# Fitting a minibinder to ribosomal protein uL24

The site on uL24, a protein of the large ribosomal subunit from Pseudomonadota, posed a mixed chemical problem. Greasy side chains lay among lysines, arginine and polar groups, so a binder had to cover the nonpolar surface while giving its charged neighbours either a partner or access to water.

Target sequence: MKKIRIGDEVVVIAGKDKGKRGTVTAVLNGRDRVLVTNVNMVRKHQKPNPNAGITGGIVDKEMPIHISNVGLYNPQTEKADRVGIKTLEDGRKVRFFKSNNEVVDT

Starting binder, 87 residues: GKHRREELEYEMEIVEPTEDRIVVRLRNLSAKDGKYEEIEINPKYNFPKKPINPERIFLTVLDILEFEEIRIEILSDNKIRVIVRKQ

The two are predicted to dock like this:
């Protein structure tokens, strides 16, 4: 079961963007990396591609960061938190915030 | 002859297009192990309003993976074979 998913609110807990909060917009399964809004921004030379409607030139874009550098934002504590997986009585597995045992997807 | 370093061949397929989530499956043909990885993207963050263009989706995934595309072969509406070089 995945601990970080598209649409999650996360906080950067390490590196140059430490403390930034953003939304997960992509998940690179198998590489343990995610895209987060406004995090790890680079200026990049984009190759033109007229068939795809890509003009090219220098663009600003988010680049992937490793999931070990983010924590799920816990709205109750207002901080980055670790995520656990637990099995409910009906056999479903859910994510929960480790700091306060609240279920992530209520 | 001498072949180019760091060129890899992938098969890419769009498998779960919804308005909030697109899954692109990649299979590394150079590895010849039949395994694949999945890249999930939120199209609302990455694409303007319009019908989703499959080529744009593939190029976006390649860019996220820091690949330079060398050659693209269209296999079907939602499937390509691509030769890439690592950045």
């Amino acid at each position: 079961m995945k601990k970080i998913r598209i649409g999650d609110e996360v906080v950067v807990i390490a590196g140059k963007d430490k403390g930034k909060r953003g939304t997960v917009t992509a998940v690179l399964n198998g590489r343990d990396r995610v895209l987060v809004t406004n995090v790890n921004m680079v200026r990049k030379h984009q190759k033109p591609n007229p068939n795809a409607g890509i003009t090219g030139g220098i663009v600003d874009k988010e680049m992937p960061i490793h999931i070990s550098n983010v924590g799920l934002y816990n709205p109750q504590t207002e901080k980055a938190d670790r995520v656990g997986i637990k099995t409910l009585e009906d056999g479903r597995k859910v994510r929960f915030f480790k700091s306060n045992n609240e279920v992530v997807d209520t | 002859g001498k072949h180019r370093r760091e060129e890899l061949e992938y098969e890419m397929e769009i498998v779960e297009p919804t308005e909030d989530r697109i899954v692109v499956r990649l299979r590394n043909l150079s590895a010849k192990d039949g395994k694949y990885e999945e890249i999930e993207i939120n199209p609302k963050y990455n694409f303007p309003k319009k019908p989703i263009n499959p080529e744009r989706i593939f190029l976006t995934v390649l860019d996220i993976l820091e690949f330079e595309e060398i050659r693209i072969e269209i296999l079907s509406d939602n499937k390509i074979r691509v030769i890439v070089r690592k950045q």

All structures and binding outcomes described here came from computation, not from measurement.

In the starting model, the binder's third strand paired with the target's backbone, while its helix lay against a neighbouring surface. Each mutant carried one substitution in the binder and was compared with the parent, the best design up to that point.

## The helix and the paired strand

Changing glutamate 55 to aspartate left predicted binding unchanged. Glu55, in the helix, had rested against target Ala52, whereas the shorter aspartate made no lasting contact. Binder Arg56 and Leu59 also let go of target Ile54, and Leu59 of target Asn49, suggesting that this end of the helix contributed little. The parent was retained.

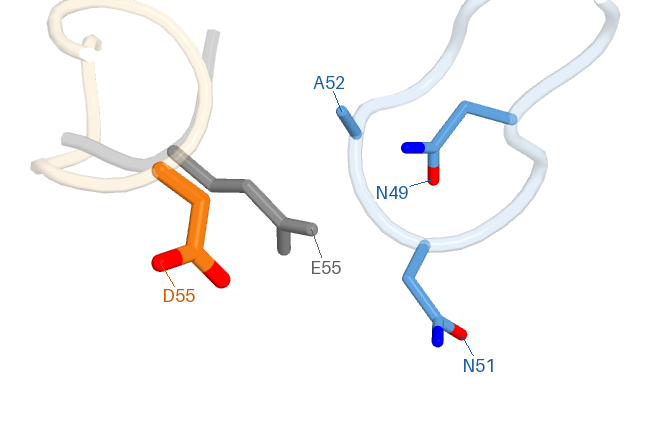
Glutamate 55 to aspartate near target Asn49, Asn51 and Ala52, with the old side chain in gray, the new one in orange and target residues in blue. Throughout, dashed lines are the polar contacts of just the one model drawn; the text follows the consensus of the predictions, so the two can differ.

Glutamate 37 to tryptophan, in the third strand, was predicted to diminish binding. The glutamate had formed a salt bridge with target Arg31. Tryptophan lay against Arg31 and target Leu28 instead, and hydrogen bonds from binder Glu38 and Glu40 to target Asn29 disappeared. The added packing apparently could not repay the lost polar interactions, and Glu37 stayed.

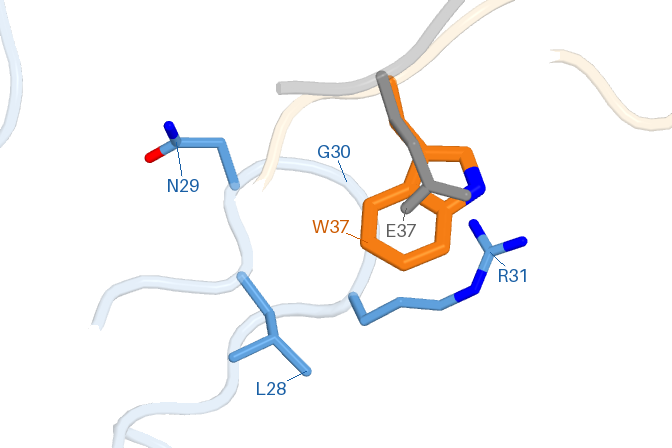
Glutamate 37 to tryptophan, with target Leu28, Asn29, Gly30 and Arg31.

With phenylalanine 67 changed to tyrosine, the mutant was about as likely to bind, by the model. Phe67, in the fourth strand, had only grazed target Arg31. Tyrosine hydrogen-bonded to it, as did binder Tyr10, but some packing was lost elsewhere. Exposed hydrogen bonds compete with water, which may explain the lack of benefit. The substitution was not kept.

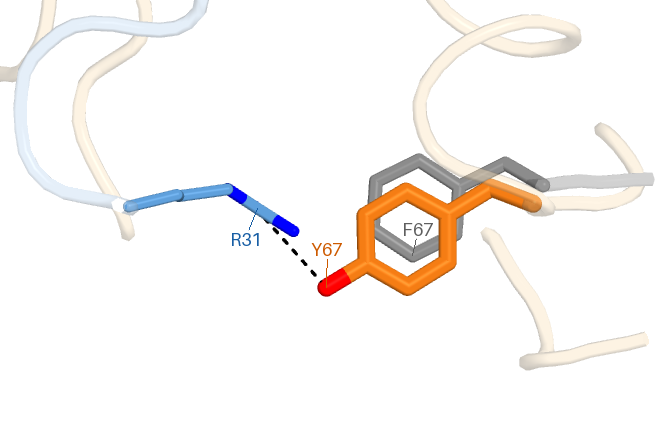
Phenylalanine 67 to tyrosine beside target Arg31.

Isoleucine 64 to valine made no appreciable difference to predicted binding. Both side chains reached from the helix to target Leu28 and Leu35, so the hydrophobic contact survived the removal of a carbon. The parent kept its isoleucine.

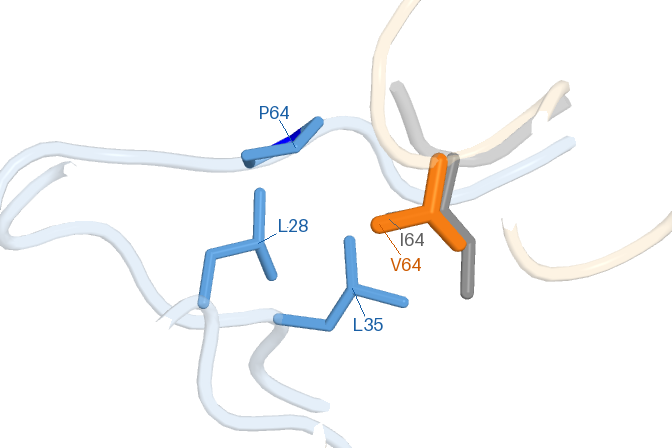
Isoleucine 64 to valine, with target Leu28, Leu35 and Pro64.

Predicted binding was reduced by glutamate 40 to serine. From the third strand, Glu40 had made a salt bridge with target Lys2 and a hydrogen bond with target Asn29. Serine lost both, and a backbone hydrogen bond between binder Glu38 and target Asn29 went too. Packing against target Ile6 and backbone pairing with target Val27 survived, pointing to glutamate's reach and charge as the reason for the difference. Glu40 remained.

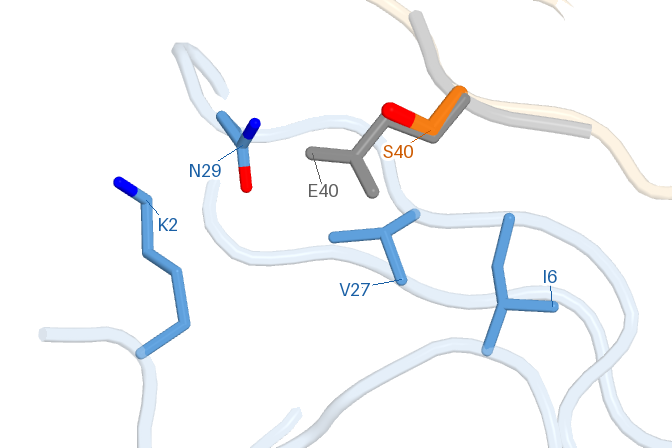
Glutamate 40 to serine among target Lys2, Ile6, Val27 and Asn29.

## Around the helix's C-terminal end

Glutamate 68 to lysine reversed a charge in the fourth strand, yet predicted binding was unchanged. The salt bridge with target Lys47 vanished, and the new lysine found no regular partner. That ion pair was probably dispensable, although new packing of binder Glu37 against target Gly30 and Arg31 may have offset its loss. The parent stood.

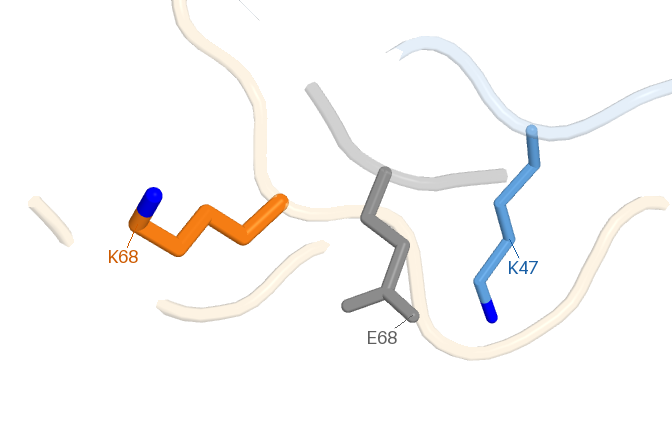
Glutamate 68 to lysine near target Lys47.

Glutamate 66 to asparagine was predicted to boost binding. In the loop just after the helix, Glu66 had simply leaned on target Met63. Asparagine preserved that contact and added a hydrogen bond to target Lys44, while binder Glu40 gained packing against target Val27. A short, neutral amide may have fitted here better than a carboxylate with no salt bridge, which is costly to strip of water. This mutant became the parent.

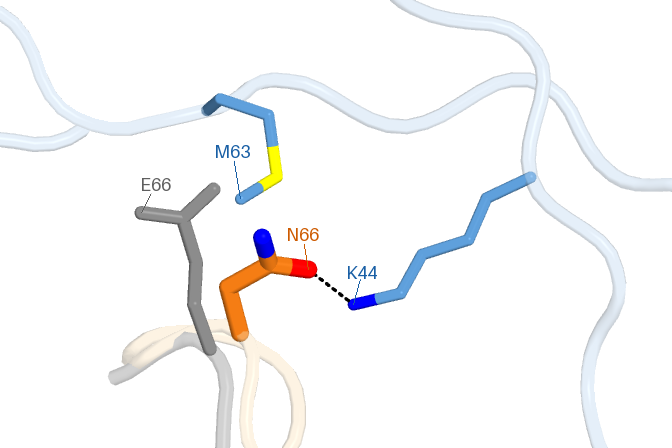
Glutamate 66 to asparagine, with target Lys44 and Met63.

Tried on the Asn66 parent, isoleucine 64 to valine made the design less likely to bind, by the model. Valine still touched target Leu28 and Leu35, though binder Ile41 lost its packing against target Ala26, and binder Arg56 against target Ile54. The contacts did not explain why the same substitution had been neutral before. Its effect may have depended on the background, and Ile64 was retained.

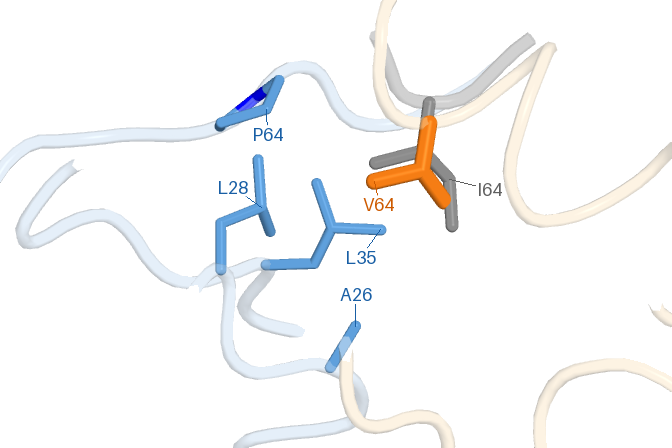
Isoleucine 64 to valine on the Asn66 parent, with target Ala26, Leu28, Leu35 and Pro64.

## The region of target Thr25 and outlying positions

Predicted binding improved when asparagine 46 was changed to histidine. Both residues, in the loop after the third strand, hydrogen-bonded to the backbone of target Thr25. What changed next door was that binder Tyr45 gained a hydrogen bond to target Glu62, so the ring may have helped to position the loop. Binder Ile41 and Arg56 lost the same packing as in the preceding mutant, which argued against those contacts being essential. The new parent carried both His46 and Asn66.

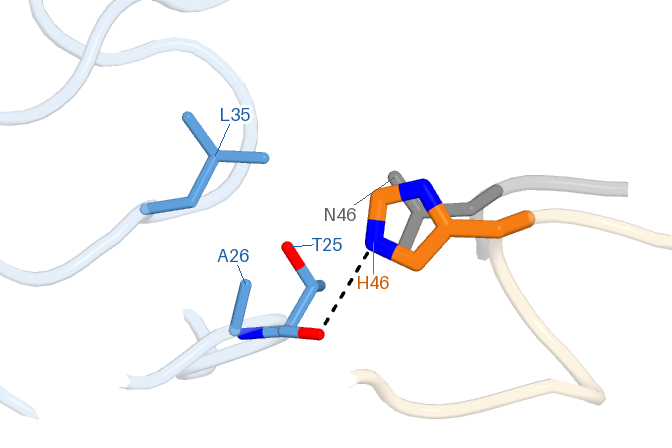
Asparagine 46 to histidine near target Thr25, Ala26 and Leu35.

Lysine 2 to proline had no evident effect on predicted binding. Neither residue engaged the target from this loop at the binder's N-terminus, and the substitution was not carried forward.

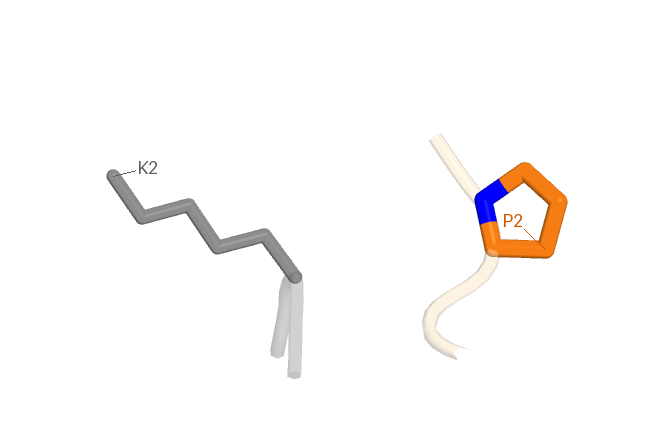
Lysine 2 to proline, with the old binder laid onto the new pose and no target residue close enough to draw.

After isoleucine 41 to methionine, the design was no more or less likely to bind, by the model. Either side chain merely brushed target Ile6, Thr25 and Ala26 from the third strand. Binder His46 gained a hydrogen bond to target Thr25, while binder Glu40 lost its packing against target Val27. Methionine's flexibility seemed to offer no advantage, so Ile41 stayed.

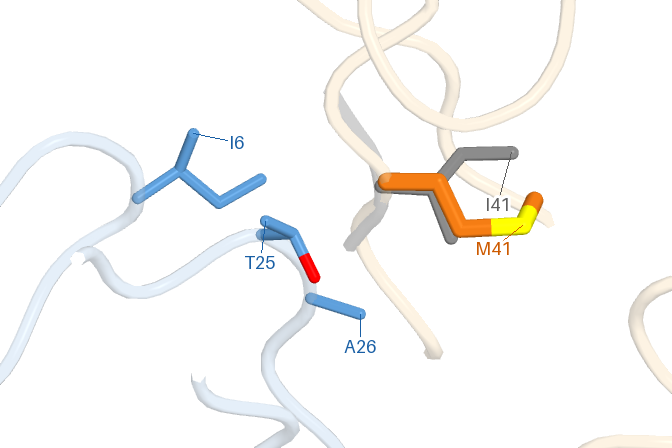
Isoleucine 41 to methionine, with target Ile6, Thr25 and Ala26.

Isoleucine 83 to arginine left predicted binding where it was. This fifth-strand position had no sustained target contact with either residue. Binder Lys86 came near the like-charged target Arg31 without apparent cost, and the parent was kept.

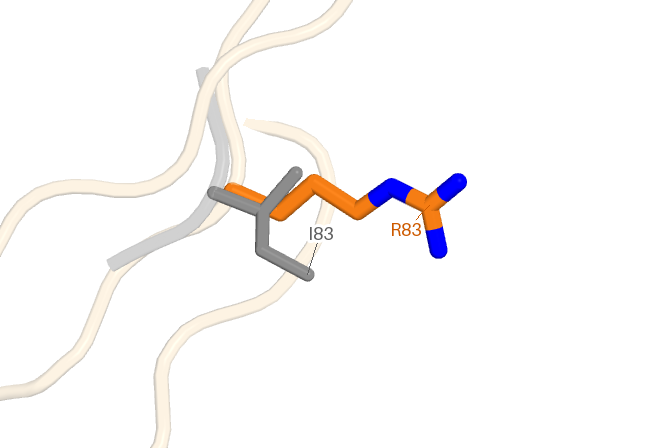
Isoleucine 83 to arginine, with no target residue near enough to show.

## The strand edge and the patch around target Leu28

Asparagine 42 to aspartate was neutral for predicted binding. The similarly shaped side chains both packed against target Ile6 and Thr25, and the backbone pairing with Thr25 held. Shape and backbone seemed to matter more than charge at this strand position. Asn42 remained.

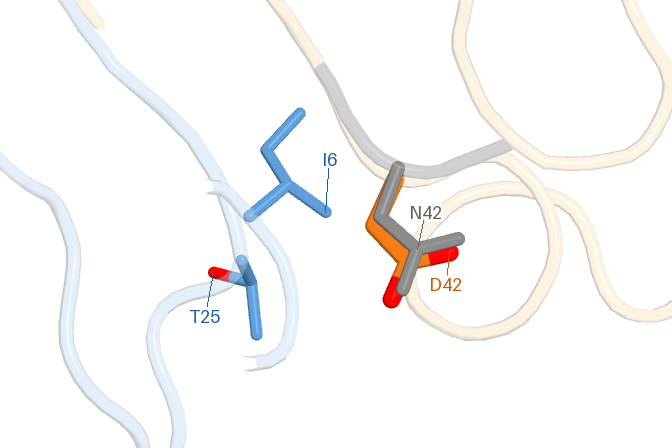
Asparagine 42 to aspartate beside target Ile6 and Thr25.

Predicted binding was also unchanged by glutamate 38 to threonine. Threonine, a residue well suited to strands, preserved the backbone hydrogen bonds with target Asn29 and added one through its side chain, while binder Glu40 slipped off target Val27. The position appeared to work mainly through its backbone, and the mutant was set aside.

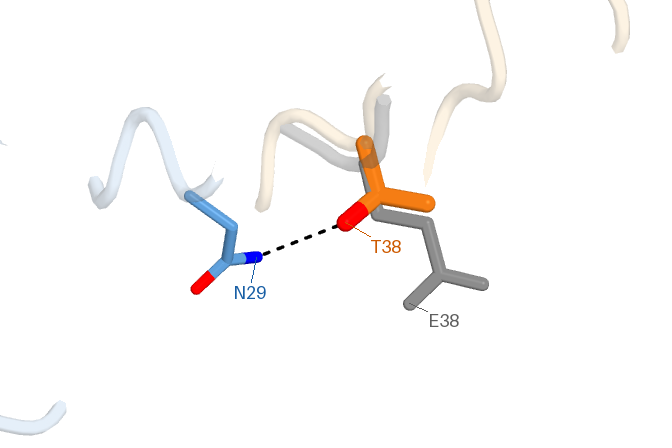
Glutamate 38 to threonine next to target Asn29.

Isoleucine 39 to tyrosine reduced predicted binding. Ile39 had packed against target Leu28 from the third strand. Tyrosine did so too and hydrogen-bonded to target Arg31. Elsewhere, binder His46 bonded to target Thr25 and binder Ile64 reached target Pro64, while Glu40 again left target Val27. These contacts did not account for the decline, though a bulky ring may have fitted less comfortably than a branched aliphatic group. Ile39 was kept.

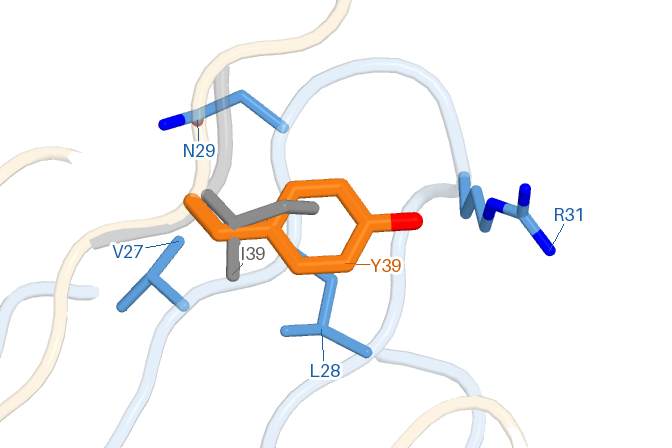
Isoleucine 39 to tyrosine, with target Val27, Leu28, Asn29 and Arg31.

The histidine 46 to tyrosine mutant was about as likely to bind as its parent, by the model. Tyrosine gave up the hydrogen bond to the backbone of target Thr25 but packed against that residue and hydrogen-bonded to its side chain. Binder Asp63 moved a backbone hydrogen bond from target Lys44 to Lys61, and binder Gln87 bonded to target Lys44. Since histidine had outdone asparagine and tyrosine matched it, a polar aromatic ring may have been the useful feature. His46 stayed.

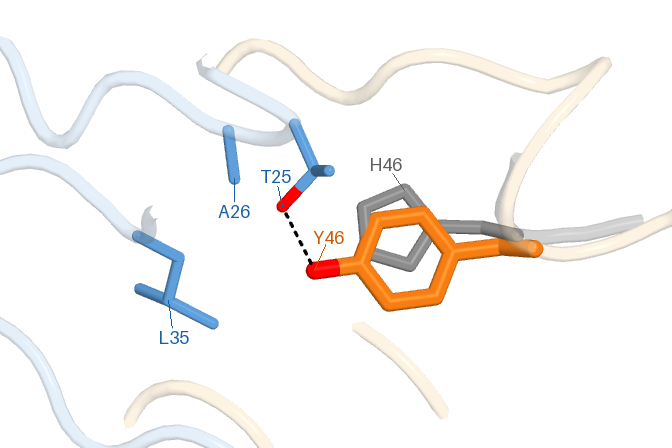
Histidine 46 to tyrosine near target Thr25, Ala26 and Leu35.

Leucine 65 to glutamate was predicted to diminish binding sharply. Leu65, at the end of the helix, had packed against target Leu28 and Arg31. In the mutant the binder shifted on the target, leaving glutamate only skimming target Val42, Lys44 and Met63. Binder His46 lost its hydrogen bond to the backbone of target Thr25, and Asp63 its backbone bond to target Lys44, although some new contacts formed. A charge probably could not substitute for a hydrophobic anchor, even beside an arginine. Leu65 was retained.

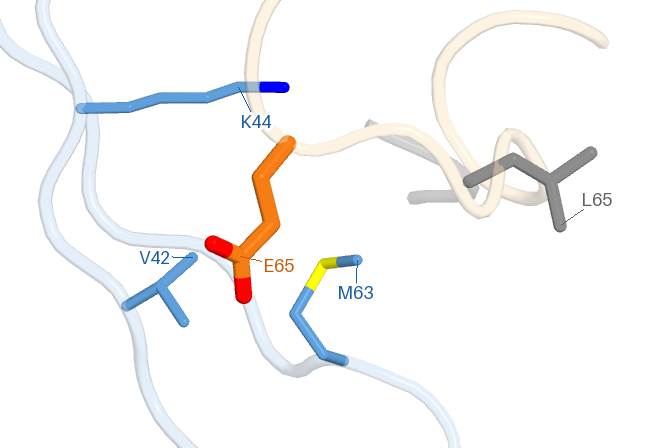
Leucine 65 to glutamate, with the old binder laid onto the new pose and target Val42, Lys44 and Met63 drawn.

## The assembled interface

The best design combined glutamate 66 to asparagine with asparagine 46 to histidine. Its predicted binding was improved over the start, and its interface was modelled with confidence.

Final sequence: GKHRREELEYEMEIVEPTEDRIVVRLRNLSAKDGKYEEIEINPKYHFPKKPINPERIFLTVLDILNFEEIRIEILSDNKIRVIVRKQ

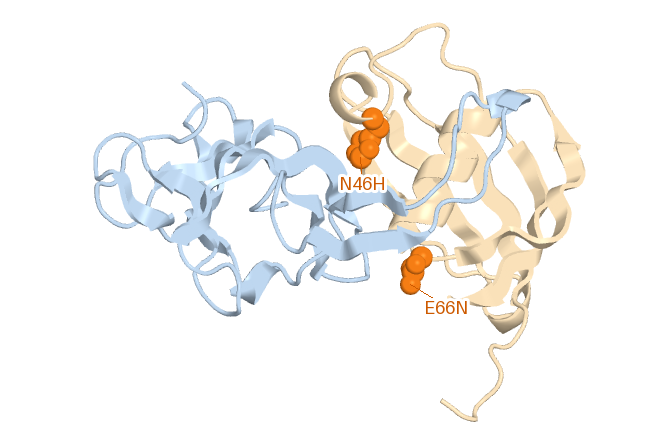
The final complex, with the target in pale blue, the binder in pale orange and side chains that differ from the start as orange spheres.

The predictions favored a binder strand paired through positions 38, 40 and 42 with target Asn29, Val27 and Thr25, and aliphatic side chains at 39, 64 and 65 covering target Leu28. Around this patch, they favored glutamates at 37 and 40 facing target Arg31 and Lys2, a neutral amide at 66 beside target Lys44, and a polar ring at 46 beside target Thr25. Binder Asp63 paired with target Lys44 and Lys61, and Tyr45 bonded to target Glu62, though neither was tested by substitution.

Above all, the predictions argued against placing an acid at 65. They also disfavored large aromatics at 37 or 39 and a short, uncharged residue at 40, while valine at 64 was at best neutral. An extra hydrogen bond alone was no guarantee of better predicted binding.